The target is UPF0235 protein E6J72_11865 from a Deltaproteobacteria bacterium. An antibody Fv sits on a patch of its helices, loops and strands, next to the N-terminal stretch.

Target sequence: MTAGDVKRAVLHVRVVPRAARAALTRDQAGRWRAHVTAPPIDGAANRALVALLADRLGLPKRAFALLRGERGRDKIVAVEGASAAEIDTRLGDVVSRVDKTPRRG

Starting Fv: VH: QVQLQQSGTELMRPGASVKISCKAFGYTFTDYIMNWMKQRPGQGLDWIGYIDPSNDDTTNNRKFKGKATLTVDRSSSTAYMELSSLTSEDSAVYYCARFDRYRFGSDYWGQGTLVTVSA VL: DIVLTQSPTYLAVSLGQRATISCRASESVSFFGTSFLHWYQQKPGQPPKLLIYRASKLDSGIPARFSGSGSRTDFTLTINPVETDDVATYYCQQTRGDPLTFGSGTKLEIK

Computed backbone of the complex, before any changes:
Amino acid sequence: MTAGDVKRAVLHVRVVPRAARAALTRDQAGRWRAHVTAPPIDGAANRALVALLADRLGLPKRAFALLRGERGRDKIVAVEGASAAEIDTRLGDVVSRVDKTPRRG
Amino acid sequence: QVQLQQSGTELMRPGASVKISCKAFGYTFTDYIMNWMKQRPGQGLDWIGYIDPSNDDTTNNRKFKGKATLTVDRSSSTAYMELSSLTSEDSAVYYCARFDRYRFGSDYWGQGTLVTVSA
Amino acid sequence: DIVLTQSPTYLAVSLGQRATISCRASESVSFFGTSFLHWYQQKPGQPPKLLIYRASKLDSGIPARFSGSGSRTDFTLTINPVETDDVATYYCQQTRGDPLTFGSGTKLEIK
Repeated sequence: MTAGDVKRAVLHVRVVPRAARAALTRDQAGRWRAHVTAPPIDGAANRALVALLADRLGLPKRAFALLRGERGRDKIVAVEGASAAEIDTRLGDVVSRVDKTPRRG
Repeated sequence: QVQLQQSGTELMRPGASVKISCKAFGYTFTDYIMNWMKQRPGQGLDWIGYIDPSNDDTTNNRKFKGKATLTVDRSSSTAYMELSSLTSEDSAVYYCARFDRYRFGSDYWGQGTLVTVSA
Repeated sequence: DIVLTQSPTYLAVSLGQRATISCRASESVSFFGTSFLHWYQQKPGQPPKLLIYRASKLDSGIPARFSGSGSRTDFTLTINPVETDDVATYYCQQTRGDPLTFGSGTKLEIK
């Protein structure tokens, strides 16, 4: 096992099934919310979550492993090949921010 | 010691179907995705698809859509690939290979299964 | 599809010299500092064997005379010094995108 040189991140995501469209947002507490069109049955929501994350991060589905999700909407997802900081950088443009400083341009 | 043992050589006629097995030893079968590759002489390696044995999720190369069907039997730690409607273009060596998420590549390969399709 | 172009197709090297094999991807196979590009060795009658994973990481049991480098689209496998056991065909593979793709191979011979 050569885990010492492998990047891996863990995401805490709340799934909102039966959404009108797929979307990934952050709430005011900073938690990820994954809006998926799939119903919450037979793993469909879990597959839709992985597909959404893979699309938004630009990583293949095989990079994602569901670590916890037995309680329906609250999921813990491992992402292989990326650090938490790199994921935050890639996903940072998806979330509306509370501005600390007004933009000038 | 991780090992993937594939079924033996298949001599087939056009139009038939064949099912190739890949039995896994020495690791927890459901922890690793299984890849399948095709190798024709002089044409290198083609990826056919993979299956996640933990949930039966598959992804196939569109080049092999309708040609290859991937399944697993978790109780026997065996992956299967069925090739349908065989033609001479299907004559090749077929490999199963374990995908390791940490390496993000295939760290162990089966010995290969030769399929020959001739009239 | 991400196309991997290997060069040269054939490579003849004297024992003890350096062999260099190139793999160029049609688009980046990297996510930030992680490259999803791997090298395999295949000897006649055998399955491929993983040598280098994630561009530069030497797999367990592979001799240190094998090394890999590169990022994004340009990658190199180096064998130094070349030994008789290295006569084989070498393939690069990307696993960043679907479908997974391989280079066309480089056949190494001892001259």

All structures and binding outcomes here are predictions, with no experimental measurements behind them. Numbering runs sequentially along each chain, not by an antibody scheme. Antibody residues are marked heavy or light, and the rest belong to the target.

At the start, target R62 lies against heavy I33, F99 and F104 and light L100, and forms a salt bridge with light D98. Light F31, F32 and F36 cover a neighbouring surface that includes L59, A82 and T89.

The first candidate, heavy F104Q in CDR-H3, strengthens predicted binding. The phenylalanine rests on P60, R62 and A63. Glutamine keeps the A63 contact and hydrogen bonds to the R62 backbone, while heavy R101 gains a bond to the F64 backbone. Exposed backbone here seems to suit a polar partner, and the edit enters the parent sequence, the running best on which each new candidate is built.

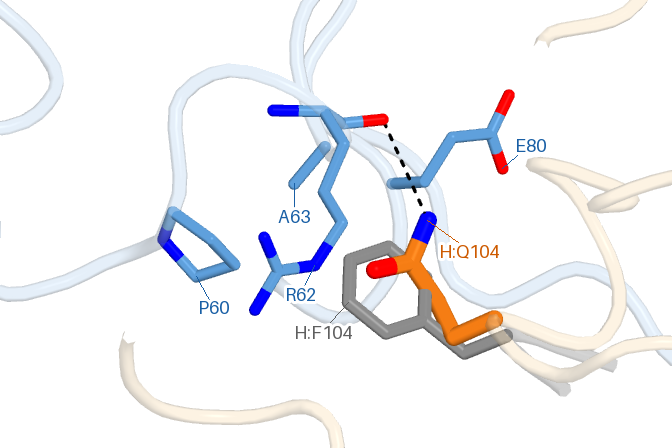
Heavy F104Q near P60, R62, A63 and E80, with the old side chain gray, the new one orange and target residues blue. Dashes in these pictures mark polar contacts in a single prediction; some don't hold up in repeat predictions, and the text doesn't count them.

With light F31Y and D98P introduced, predicted affinity falls sharply. In the parent sequence, light F31 in CDR-L1 contacts L57, L59, A82 and R90, and light D98 in CDR-L3 pairs with R62. The variant cannot be placed reliably. Either a hydroxyl in a greasy patch or the lost charge could be responsible, and both edits are dropped.

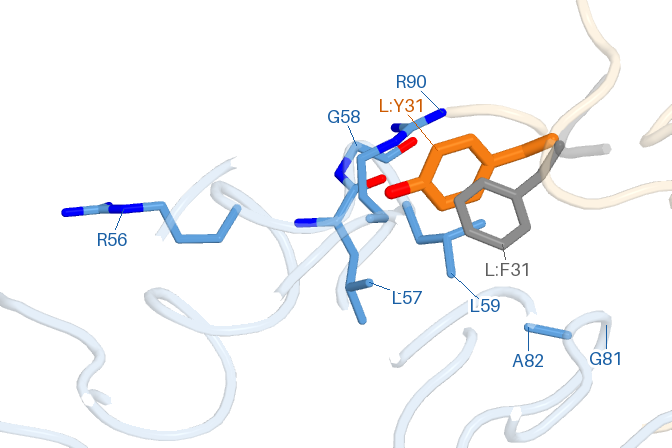
Light F31Y laid onto the earlier pose, near L57, L59, A82 and R90.

When it comes to heavy Y102F with light L100R, modelled binding gets much worse. The Fv docks differently, and the heavy 102 ring moves from V6 to R8, V10, A78 and E80. Light L100 leans on R62, whereas its replacement finds no consistent partner. Repulsion between arginines is plausible, but this pair does not isolate it.

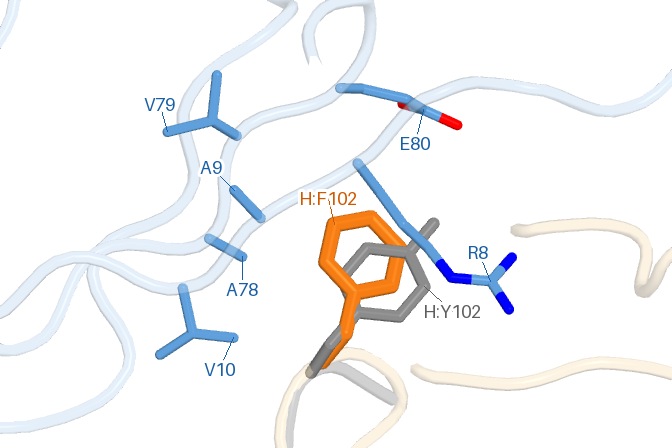
Heavy Y102F with the old binder laid onto the new pose, near R8, V10, A78 and E80.

With heavy Y50F and F99V, the computed association seems to deteriorate badly. Both original rings, in CDR-H2 and CDR-H3, lie against R62, and the variant has no trustworthy pose. Removing a hydroxyl and a ring together may leave that arginine poorly enclosed.

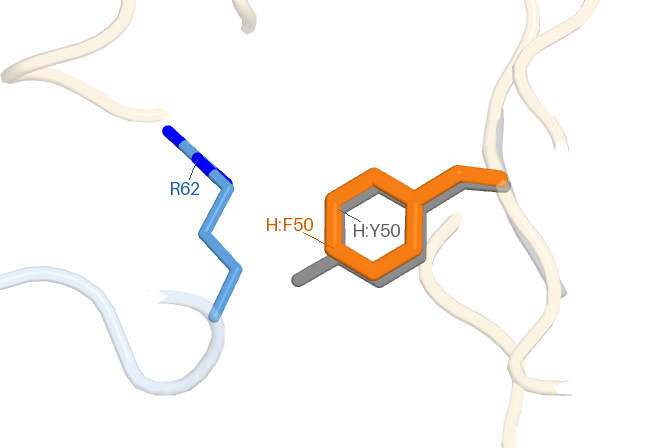
Heavy Y50F laid onto the earlier pose, beside R62.

For the light K57R variant, the interface is predicted to bind about the same. This CDR-L2 lysine has no stable contact in the parent sequence, while arginine makes a salt bridge with D5. Ion pairs at an interface's edge often earn little because water competes for them. The lysine stays.

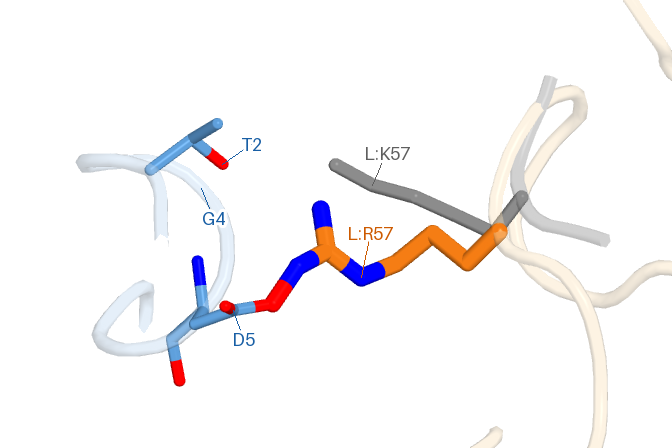
Light K57R near T2, G4 and D5.

Heavy Y102S improves predicted binding. The CDR-H3 tyrosine sits on V6, whereas serine only grazes E80, and light K57 picks up a salt bridge with D5. The contacts do not clearly explain the gain, though less bulk may let the loop settle. The serine is carried forward.

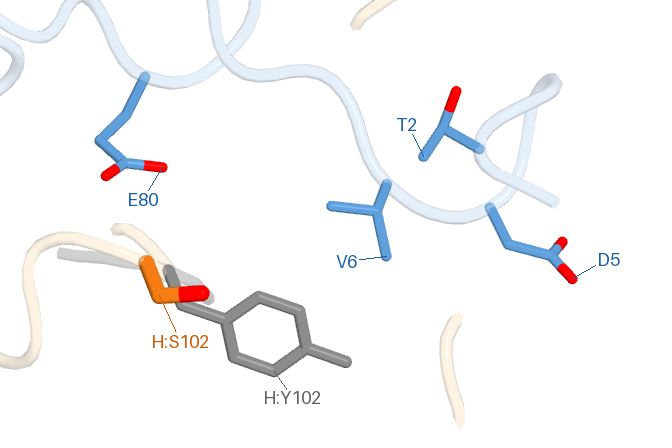
Heavy Y102S near T2, D5, V6 and E80.

With light D98Q introduced, expected affinity drops steeply. Glutamine can hydrogen bond but cannot replace the salt bridge to R62, and no reliable pose emerges. This single edit suggests that the negative charge matters, which also fits the candidate containing light D98P.

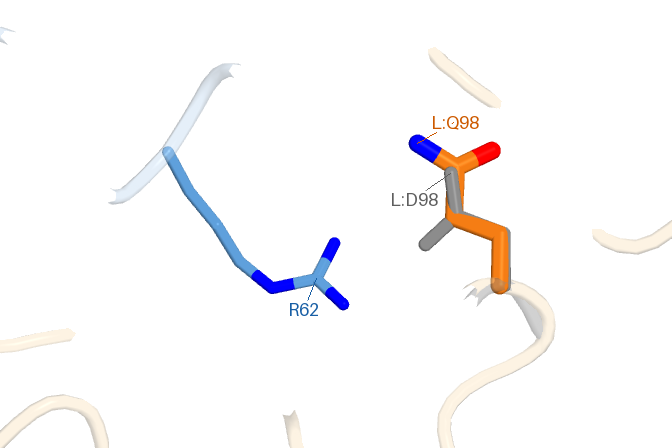
Light D98Q laid onto the earlier pose, beside R62.

As for light G33N with G97Y, modelled binding gets better. In CDR-L1, light G33 only brushes K7 and E86, while asparagine reaches K7 with a hydrogen bond. In CDR-L3, light 97 trades a backbone hydrogen bond to R62 for a glancing contact, and the bridge from light K57 to D5 also goes. The K7 bond is an appealing explanation, but the edits arrive together, and both join the parent sequence.

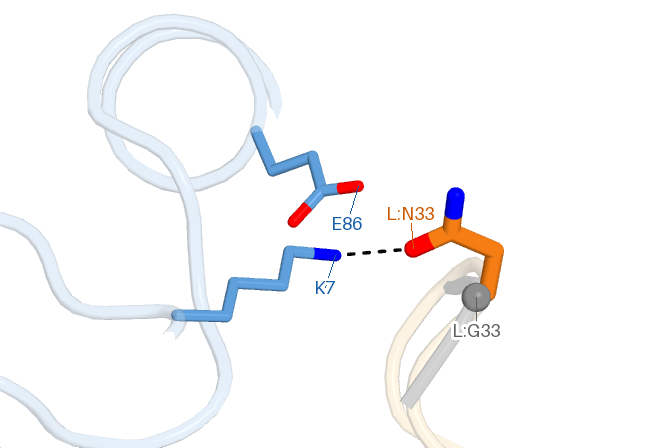
Light G33N near K7 and E86.

With light T34V, the predicted association seems to suffer greatly. Threonine hydrogen bonds to K7 and the G81 backbone. Valine is similar in size and still touches both, but lacks the hydroxyl. The pose shifts, light F32 leaves T89, and new contacts, including a salt bridge from heavy D57 to K61, do not compensate. The hydroxyl probably helps position CDR-L1.

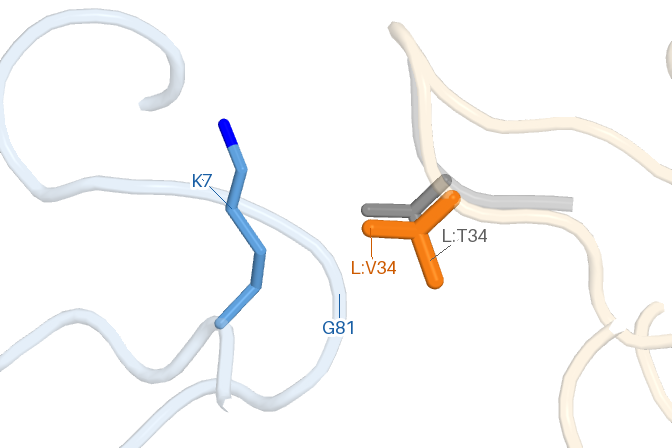
Light T34V near K7 and G81.

The light N33Y variant is predicted to bind worse. Tyrosine gives up the K7 hydrogen bond and merely skims E86. Light T34 also loses its bond to K7, and light R54 its bond to the D5 backbone, although heavy D57 pairs with K61. A compact amide appears to fit this polar network better than a large ring.

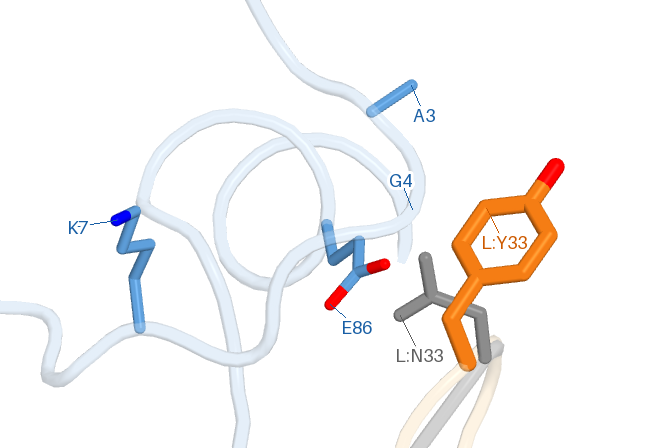
Light N33Y near A3, G4, K7 and E86.

Heavy Q104I greatly weakens computed binding. Isoleucine lies against E80 instead of A63 and has no side-chain group to bond with the R62 backbone. Glutamine outperforms both phenylalanine and isoleucine here, which points to that hydrogen bond as the useful feature.

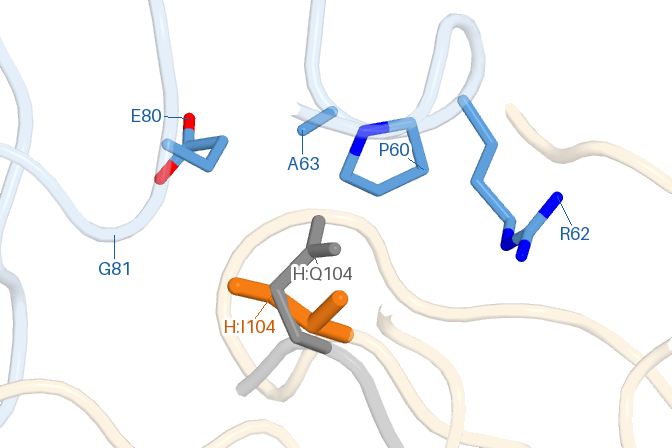
Heavy Q104I near P60, R62, A63, E80 and G81.

With light S60W introduced, predicted affinity holds roughly steady. This CDR-L2 serine hardly reaches M1 and T2, and tryptophan makes no lasting contact. The position seems too peripheral for bulk to help, so the parent sequence is unchanged.

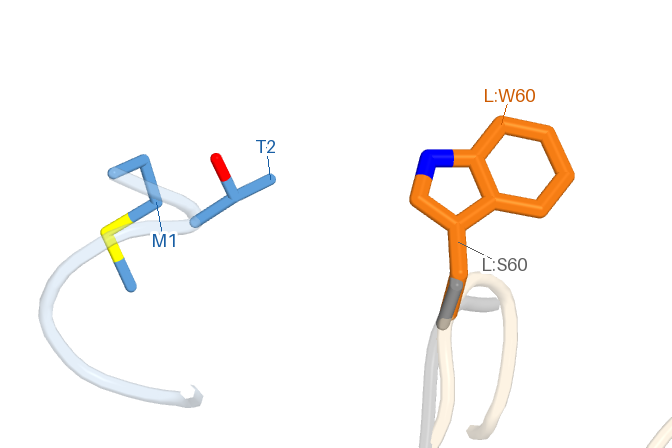
Light S60W near M1 and T2.

When it comes to heavy S102R with light T95I, modelled binding gets worse. Where serine made only faint contacts, arginine bonds to the V6 backbone and pairs with E80, but also approaches the positive R8. Heavy R101 and Q104 lose their hydrogen bonds to the target backbone. Light 95 keeps its bond to R62, which uses its own main chain. The lost CDR-H3 bonds may outweigh the new ones, though neither edit can be blamed alone.

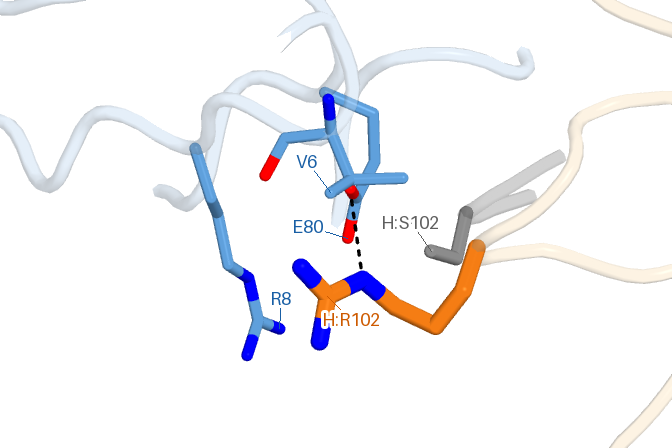
Heavy S102R near V6, R8 and E80.

With heavy Y50Q and S102P, the computed association seems to improve. Heavy 50 goes from resting on R62 to hydrogen bonding with it, and proline settles against M1 and E80, where serine scarcely reached the target. CDR-H2 also engages more widely, with heavy N55 and D57 against R47 and heavy D57 bridging to K61. The new bond, a stiffer CDR-H3 or both may help. The two edits are kept.

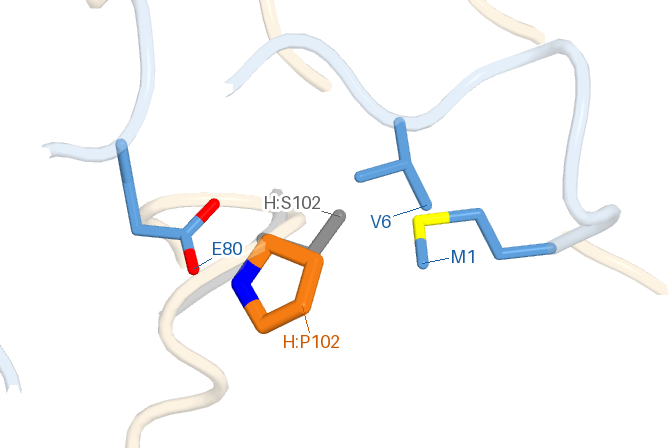
Heavy S102P near M1, V6 and E80.

For the light T34S and K57N variant, predicted binding is much the same. Serine keeps the bond to the G81 backbone but not to K7, and light 57 remains marginal near D5. The CDR-L1 phenylalanines gain some packing while CDR-H3 loses some contacts. Set beside light T34V, this suggests that a hydroxyl reaching G81 is what counts. Neither edit is adopted.

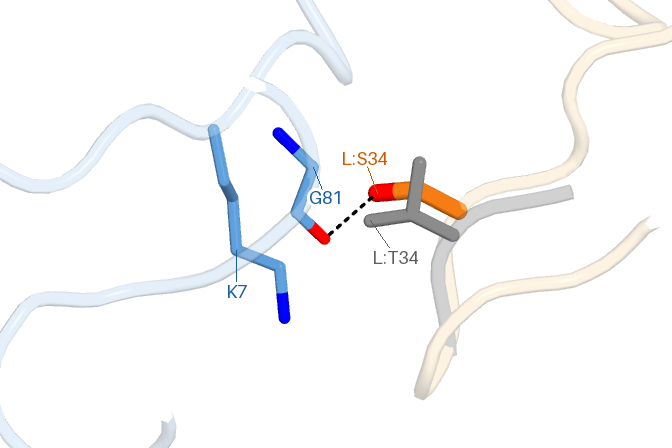
Light T34S near K7 and G81.

Heavy F99D severely weakens predicted binding. Aspartate makes a salt bridge with R62 where the ring used to pack, but heavy I33 loses touch with R62, and heavy R101 loses its R62 backbone bond and its E80 contact. With light D98 already supplying a countercharge, an aromatic wall is probably worth more than another acid.

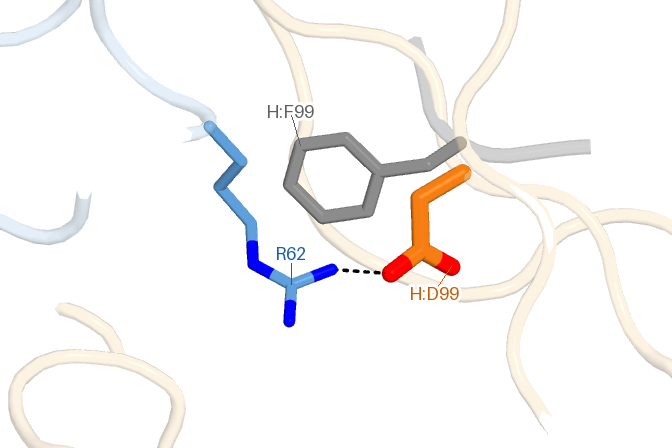
Heavy F99D beside R62.

The best design overall carries heavy Y50Q, Y102P and F104Q with light G33N and G97Y. It is predicted to bind far better than the start, with a confidently modelled interface.

Final Fv: VH: QVQLQQSGTELMRPGASVKISCKAFGYTFTDYIMNWMKQRPGQGLDWIGQIDPSNDDTTNNRKFKGKATLTVDRSSSTAYMELSSLTSEDSAVYYCARFDRPRQGSDYWGQGTLVTVSA VL: DIVLTQSPTYLAVSLGQRATISCRASESVSFFNTSFLHWYQQKPGQPPKLLIYRASKLDSGIPARFSGSGSRTDFTLTINPVETDDVATYYCQQTRYDPLTFGSGTKLEIK

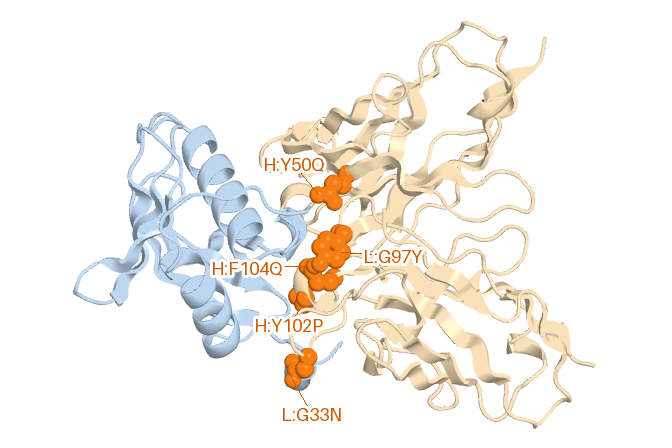
The final complex, with the target pale blue, the binder pale orange and side chains that differ from the start as orange spheres.

Above all, the predictions favor a binder that encloses R62. That means an acid at light 98, an aromatic ring at heavy 99, and nonpolar support from heavy I33 and light L100. They also favor hydrogen bonds to the target backbone at R62 and F64, supplied by heavy Q104 and R101. Glutamine at heavy 50 and a compact residue at heavy 102 fit this arrangement.

In CDR-L1, the favored designs keep phenylalanines over L59, A82 and T89, a small hydroxyl side chain at light 34 for G81, and an amide at light 33 for K7. Edits at light 57 and 60 offer little. The predictions argue against neutralizing light 98, putting hydrophobic side chains at heavy 104 or light 34, placing a large ring at light 33, and accepting a new salt bridge at the cost of the packing and backbone bonds around R62.